The target was the anti-sigma factor antagonist from Nonomuraea fuscirosea.

Target sequence: MDDPEEMVCVVSMSVDGRAWIVQVHGFMDFRHAALLREQVDAVLRGAHVPVLIVDLSTVAFCDSSGLSALVYALRRCRNASTHLILTGVRGTQERWMTITGLSRIFDRRPNVTDALPAAAG

Starting minibinder sequence: PSKEEVRRAVRRYWRRQYEHLKKIVKQVVEILGFSREEEEERERYFEENVRKFEKEDIEYYEKLV

Every structure and outcome here was a computed prediction, and nothing was measured in the lab.

The first candidate carried Gln17Asn and Leu32Phe, both in the binder's first helix. Basically, the pair pushed predicted binding upward from the starting design. Binder Leu32 had rested against target Arg78 and Ile105, and the larger phenylalanine ring also reached target Leu74, while binder Ile31 gained contact with target Arg78. Binder Gln17 had leaned on target Trp96, whereas the shorter asparagine only grazed it and Ser64. Neither edit could be credited alone, and both were carried forward in the reference, the best design so far.

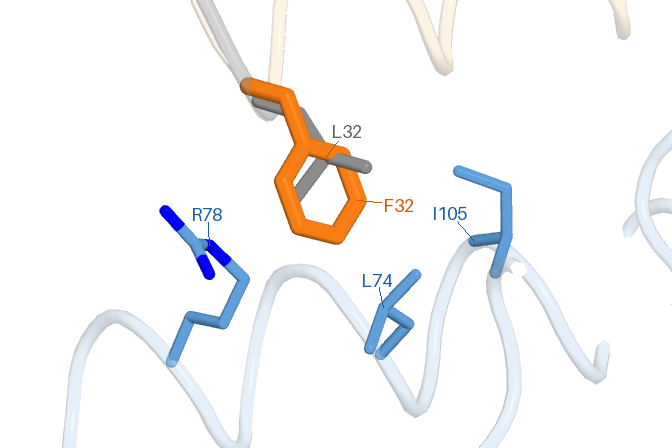
Leu32Phe beside target Leu74, Arg78 and Ile105, with the old side chain in gray, the new one in orange and target residues in blue. Only one of the repeated predictions is pictured each time, with dashes for its possible hydrogen bonds; the text goes by what most predictions agree on, which may be fewer bonds.

Next came Ile24Ser, in the first helix. In summary, it was a predicted improvement. The isoleucine had lain against target Ser64, Leu67 and Ser68, and the serine instead hydrogen-bonded to Ser68. Binder Asn17 now settled against target Ser64 and bonded to its backbone, and binder His20 traded packing for a hydrogen bond at target Ser65. A smaller side chain may have let the helix seat better on this serine-rich patch. The edit joined the reference.

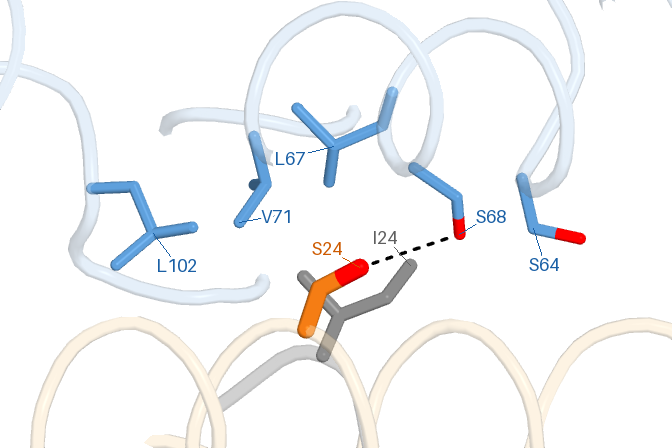
Ile24Ser among target Ser64, Leu67, Ser68, Val71 and Leu102.

With Glu30Asp, also in the first helix, predicted affinity held. Aspartate has the same negative charge as glutamate on a shorter arm, and both formed a salt bridge with target Arg75. The long, flexible arginine could probably accommodate either length. The reference kept its glutamate.

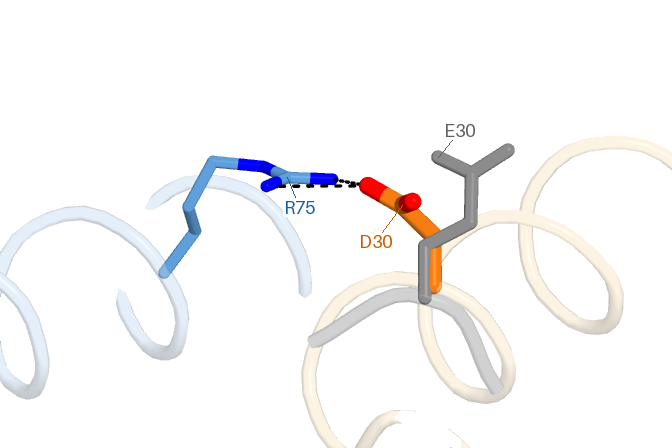
Glu30Asp next to target Arg75.

As a variant of the reference, Asn17Gln was predicted to be a far weaker binder. Binder Asn17 had hydrogen-bonded to both the side chain and the backbone of target Ser64. The restored glutamine kept the side-chain bond and contact with target Trp96, but lost the backbone bond and the close fit against Ser64. Binder His20 also lost its bond to target Ser65. Since both side chains end in an amide, the extra carbon probably misplaced that group. Asparagine stayed.

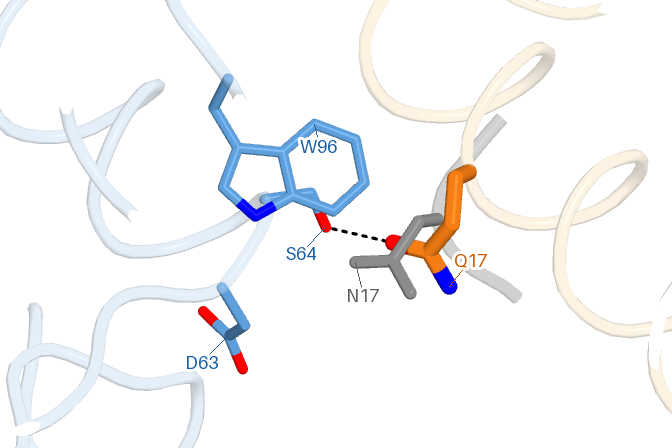
Asn17Gln with target Asp63, Ser64 and Trp96.

The next candidate paired Trp14Tyr in the first helix with Phe53Tyr in the second. Basically, these edits moved predicted binding nowhere. Binder Trp14 had pressed against target Trp96 and Ile99, which the smaller tyrosine only brushed, while either ring at binder position 53 met target Arg95 and Ile99. Binder Val50 gained contact with target Ile99 as binder Asn49 lost its bond to that residue's backbone, so gains and losses may have balanced. Neither edit was kept.

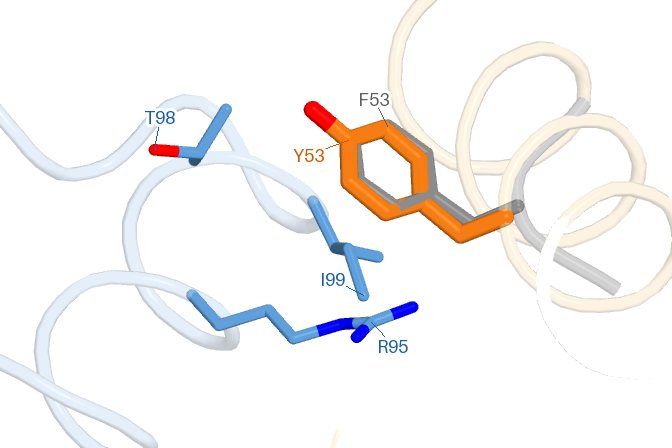
Phe53Tyr near target Arg95, Thr98 and Ile99.

Trp14Tyr was then combined with Arg44Lys in the second helix. The prediction, in summary, was a neutral change. Binder position 44 stayed positive and had no lasting contact with the target in either form. The tyrosine again only skimmed target Arg95, Trp96 and Ile99, with the same trade between binder Val50 and Asn49, and binder His20 lost its bond to target Ser64. The reference was unchanged.

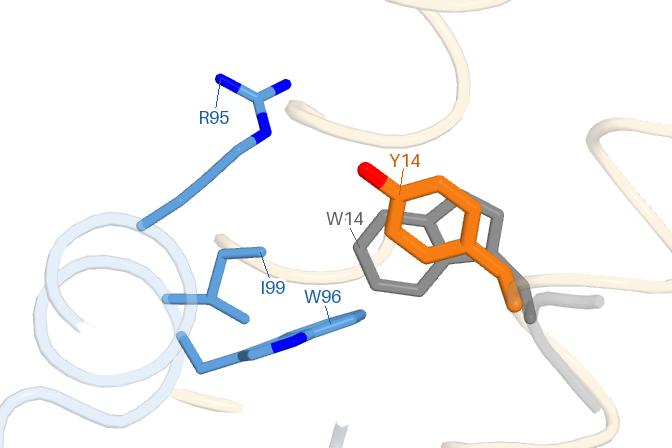
Trp14Tyr beside target Arg95, Trp96 and Ile99.

As a result of Val28Tyr in the first helix and Val50Leu in the second, predicted affinity decreased sharply. Binder Val28 had nestled among target Val71, Leu102 and Ile105, whereas binder Val50 had scarcely reached target Ile99. The candidate could not be placed reliably on the target, so there were no new contacts to read. A bulky tyrosine may have overfilled the valine's hydrophobic pocket, but the edits were not tested separately. Both were dropped.

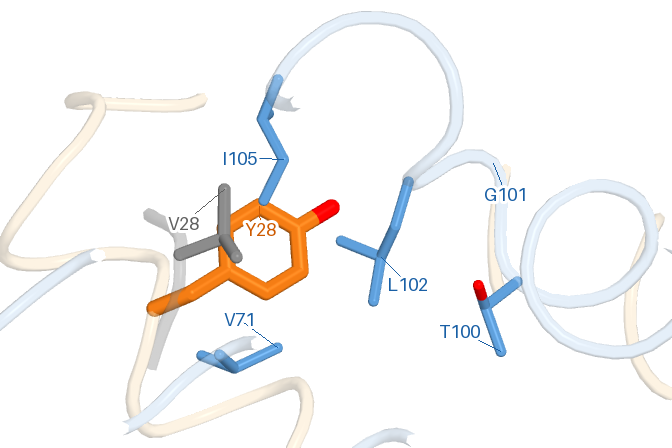
Val28Tyr with target Val71, Thr100, Gly101, Leu102 and Ile105.

The candidate with His20Gly in the first helix and Phe53Tyr in the second was predicted to be a stronger binder than the reference. Glycine, having no side chain, gave up the histidine's hydrogen bonds to target Ser64 and Ser65. Binder Tyr53 kept contact with target Ile99 but not Arg95, and binder Ser24 exchanged its bond to target Ser68 for packing against Leu67. These changes, mostly losses, did not explain the gain, though relief of crowding was one possibility. Both edits entered the reference.

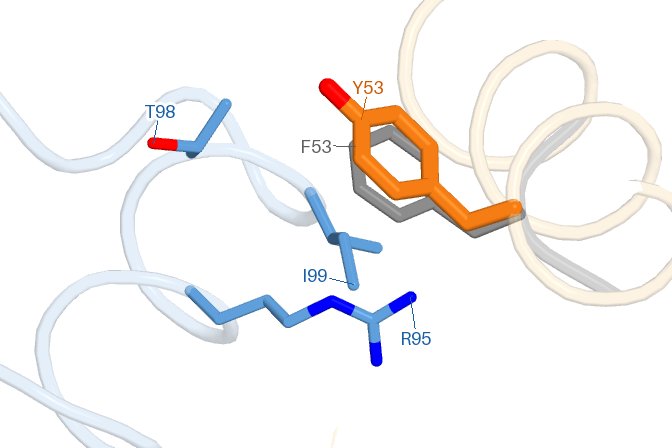
Phe53Tyr alongside target Arg95, Thr98 and Ile99.

Gln27Asn in the first helix came with Phe46Leu in the second. Basically, they pushed predicted binding downward. Binder Gln27 had only grazed target Ser68, Val71 and Arg75, and asparagine still grazed the latter two. Leucine sat against target Ile99 and Thr100 as phenylalanine had, but binder Asn49 lost its bond to the backbone of target Thr98. The pair may have slightly shifted the second helix, and it was not kept.

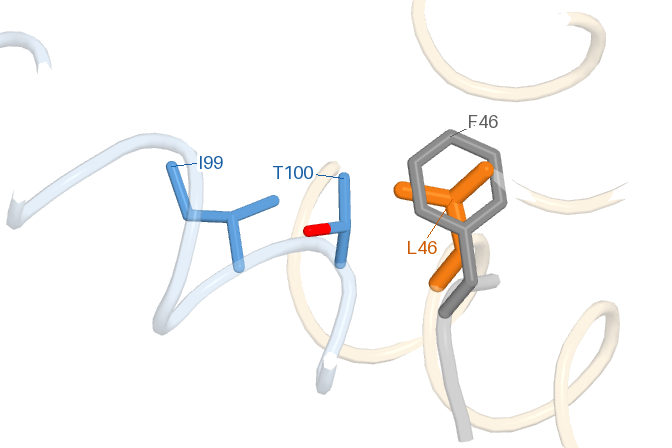
Phe46Leu next to target Ile99 and Thr100.

For Trp14Tyr with Glu30Asp, both in the first helix, the summary was a neutral change in predicted binding. The salt bridge to target Arg75 survived, and binder Tyr14 leaned on target Trp96 but no longer on Ile99. Binder Asn49 lost its backbone bonds to target Thr98 and Ile99. Perhaps in compensation, binder Tyr13, Val50 and Tyr53 gained contacts with target Phe61, Ile99 and Arg95, respectively. The reference stood.

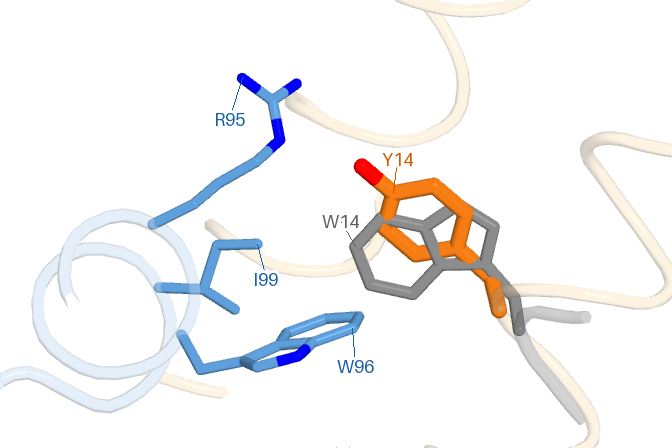
Trp14Tyr near target Arg95, Trp96 and Ile99.

As a result of Arg12Glu in the first helix together with Phe46Leu, computed affinity fell steeply. Binder Leu46 again met target Ile99 and Thr100, and binder Asn49 again lost its bond to target Thr98. Binder position 12 had no stable target contact before or after, so the contacts did not explain why this fall exceeded the earlier one with Phe46Leu. Reversing a charge might have disturbed the binder's own electrostatics. Both edits were discarded.

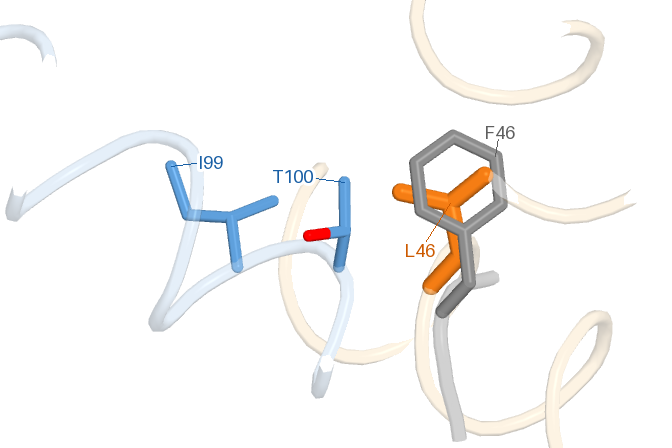
Phe46Leu with target Ile99 and Thr100.

As a variant of the reference, Trp14Tyr with Gln27Asn was predicted to bind about equally well. Binder Asn27 remained at the fringe of target Val71 and Arg75. The rest repeated the pattern of Trp14Tyr with Glu30Asp: binder Tyr14 kept target Trp96, binder Asn49 lost both bonds to the target backbone, and binder Tyr13, Val50 and Tyr53 added packing. This end of the interface seemed to allow an alternative arrangement. Neither edit was carried forward.

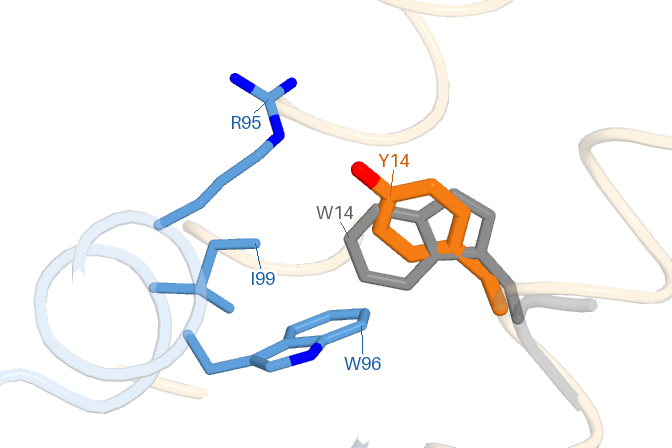
Trp14Tyr among target Arg95, Trp96 and Ile99.

Arg16Ala and Val25Glu both altered the first helix. Basically, they drove predicted binding far downward. Binder Arg16 had only brushed target Ser64, and alanine made no lasting contact. Binder Val25 had rested on target Thr100, which glutamate hardly reached, and binder Ser24 came away from target Leu67. Burying a charge without a partner is costly and could have accounted for the loss, although this pair did not isolate that effect. The reference stayed as it was.

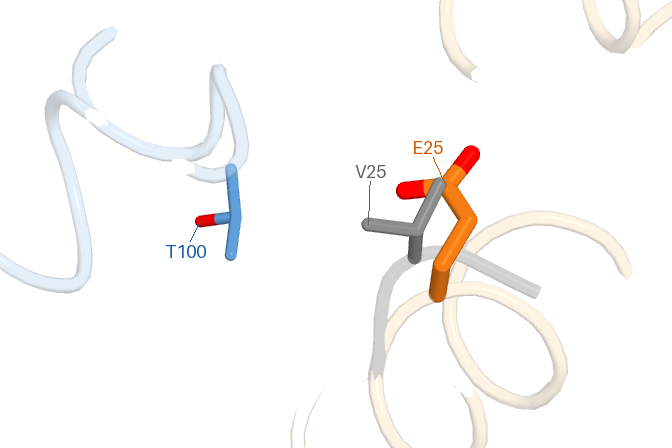
Val25Glu beside target Thr100.

Tyr13Glu in the first helix and Tyr45Phe in the second amounted, in summary, to a neutral change in the prediction. The glutamate gave up the contact that binder Tyr13 had made with target Trp96. Without its hydroxyl, the ring at binder position 45 still lay against target Gly101 but no longer against Thr100. Both lost contacts thus appeared dispensable. The edits were not adopted.

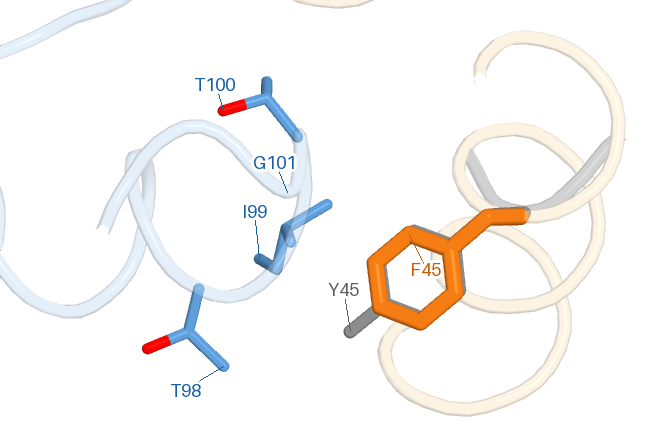
Tyr45Phe alongside target Thr98, Ile99, Thr100 and Gly101.

After Arg16Ala and Phe32Met, both in the first helix, predicted affinity held. Binder Phe32 had spanned target Leu74, Arg78 and Ile105. The flexible methionine kept only Arg78, but binder Ile31 took up the contact with target Leu74. Alanine, like arginine, just skimmed target Ser64. Its tolerance here hinted that Val25Glu had been the costly edit in its earlier pairing. The reference was retained.

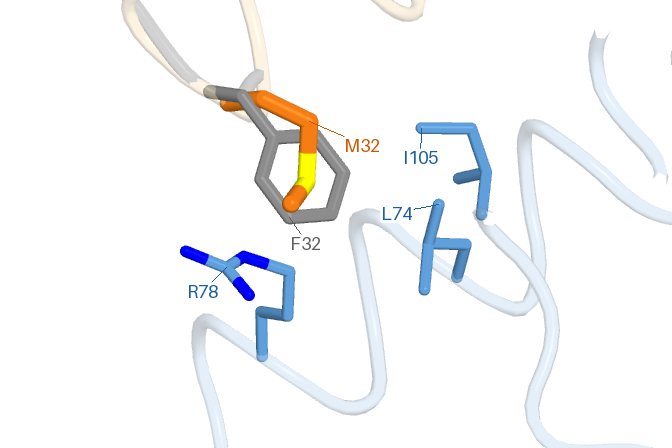
Phe32Met near target Leu74, Arg78 and Ile105.

As a variant of the reference, Gln27Asn alone was predicted to be about as effective a binder. The shorter amide lost a glancing contact with target Ser68 and stayed marginally in touch with Val71 and Arg75. Its neutrality pointed to Phe46Leu as the likelier cause of their joint setback, perhaps because leucine filled the space less well than an aromatic ring. Glutamine stayed.

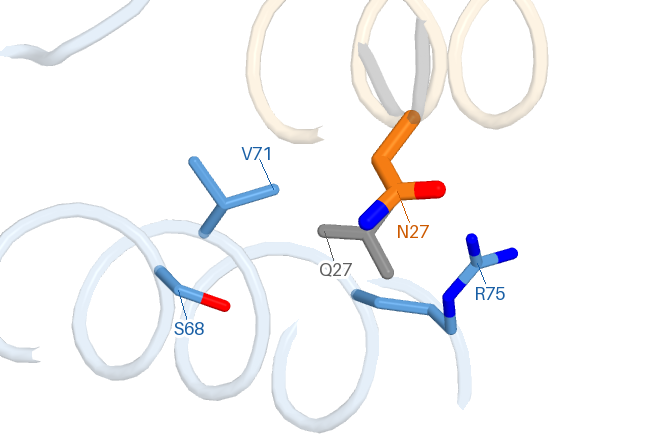
Gln27Asn with target Ser68, Val71 and Arg75.

Ile31Met in the first helix was paired with Asn49Phe in the second. Basically, the two sent predicted binding sharply downward. Methionine kept the isoleucine's contacts with target Arg75 and Arg78 and added Leu74. Phenylalanine lay against target Thr98 and Ile99 but could not replace the asparagine's hydrogen bonds to their backbone, and binder Tyr45 lost contact with target Thr100. Earlier candidates had lost those bonds without harm, so added bulk at either site may have mattered. Neither edit was kept.

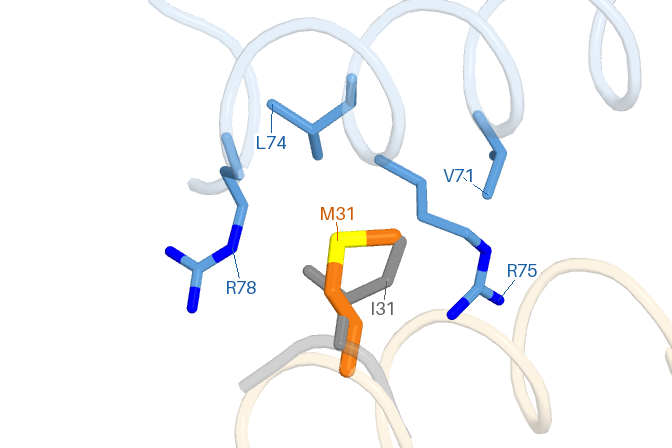
Ile31Met among target Val71, Leu74, Arg75 and Arg78.

For Tyr13Phe in the first helix with Phe34Met in the binder's loop, the summary was a neutral predicted change. Binder Phe13 kept the contact with target Trp96 and also reached Phe61, whereas binder Met34 only grazed target Ile105, where the phenylalanine had rested. A small hydrophobic gain may have offset a small loss, or neither mattered much. The reference was not replaced.

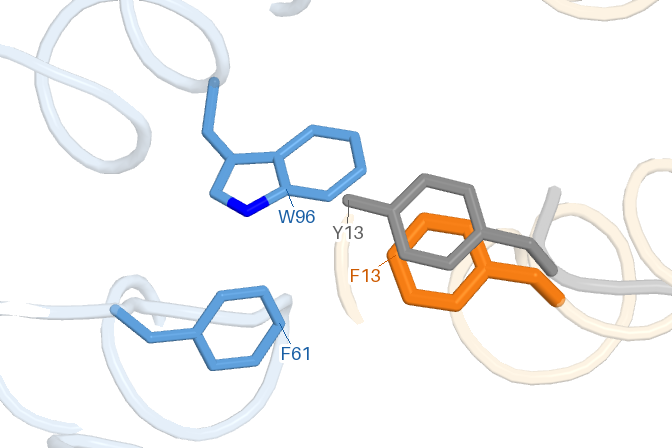
Tyr13Phe beside target Phe61 and Trp96.

The best design overall carried Gln17Asn, His20Gly, Ile24Ser, Leu32Phe and Phe53Tyr. It was predicted to bind far better than the starting design, with a confidently modelled interface.

Final sequence: PSKEEVRRAVRRYWRRNYEGLKKSVKQVVEIFGFSREEEEERERYFEENVRKYEKEDIEYYEKLV

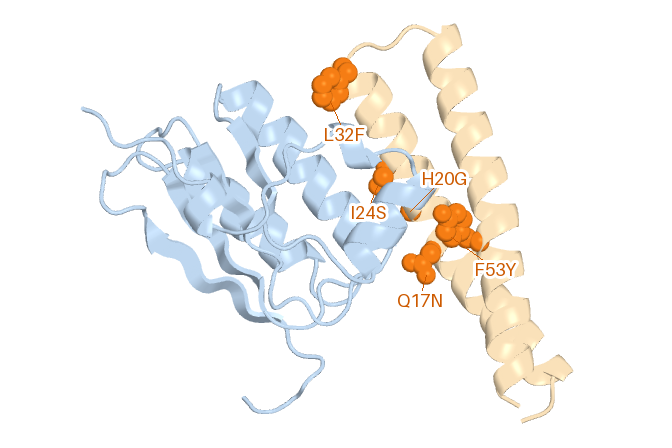
The whole final complex, with the target in pale blue, the binder in pale orange and the side chains that differ from the start as orange spheres.

On the binder's first helix, the predictions favored asparagine over glutamine at position 17, bonded to target Ser64, and a small serine at 24 beside target Leu67. Glycine at 20 was favored together with tyrosine at 53. Hydrophobic side chains carried much of the remaining contact: binder Leu21 and Val25 on target Thr100, binder Val28 among target Val71, Leu102 and Ile105, and binder Ile31 and Phe32 around target Leu74, Arg75 and Arg78. Tryptophan or tyrosine served at binder position 14 against target Trp96, and either acidic residue at binder position 30 opposite target Arg75.

On the second helix, the predictions favored keeping binder Phe46 against target Ile99 and Thr100, a compact, polar Asn49 facing the target backbone, and an aromatic ring at binder position 53 on target Ile99. Binder Arg42 bonded to the backbone of target Gly101 and binder Asp57 paired with target Arg95, though these, like binder Leu21, were never varied. The predictions disfavored candidates with glutamate at binder position 12 or 25, leucine at 46, or the pairs Val28Tyr with Val50Leu and Ile31Met with Asn49Phe. All of those edits were tested in pairs, so any blame on a single one remained an inference.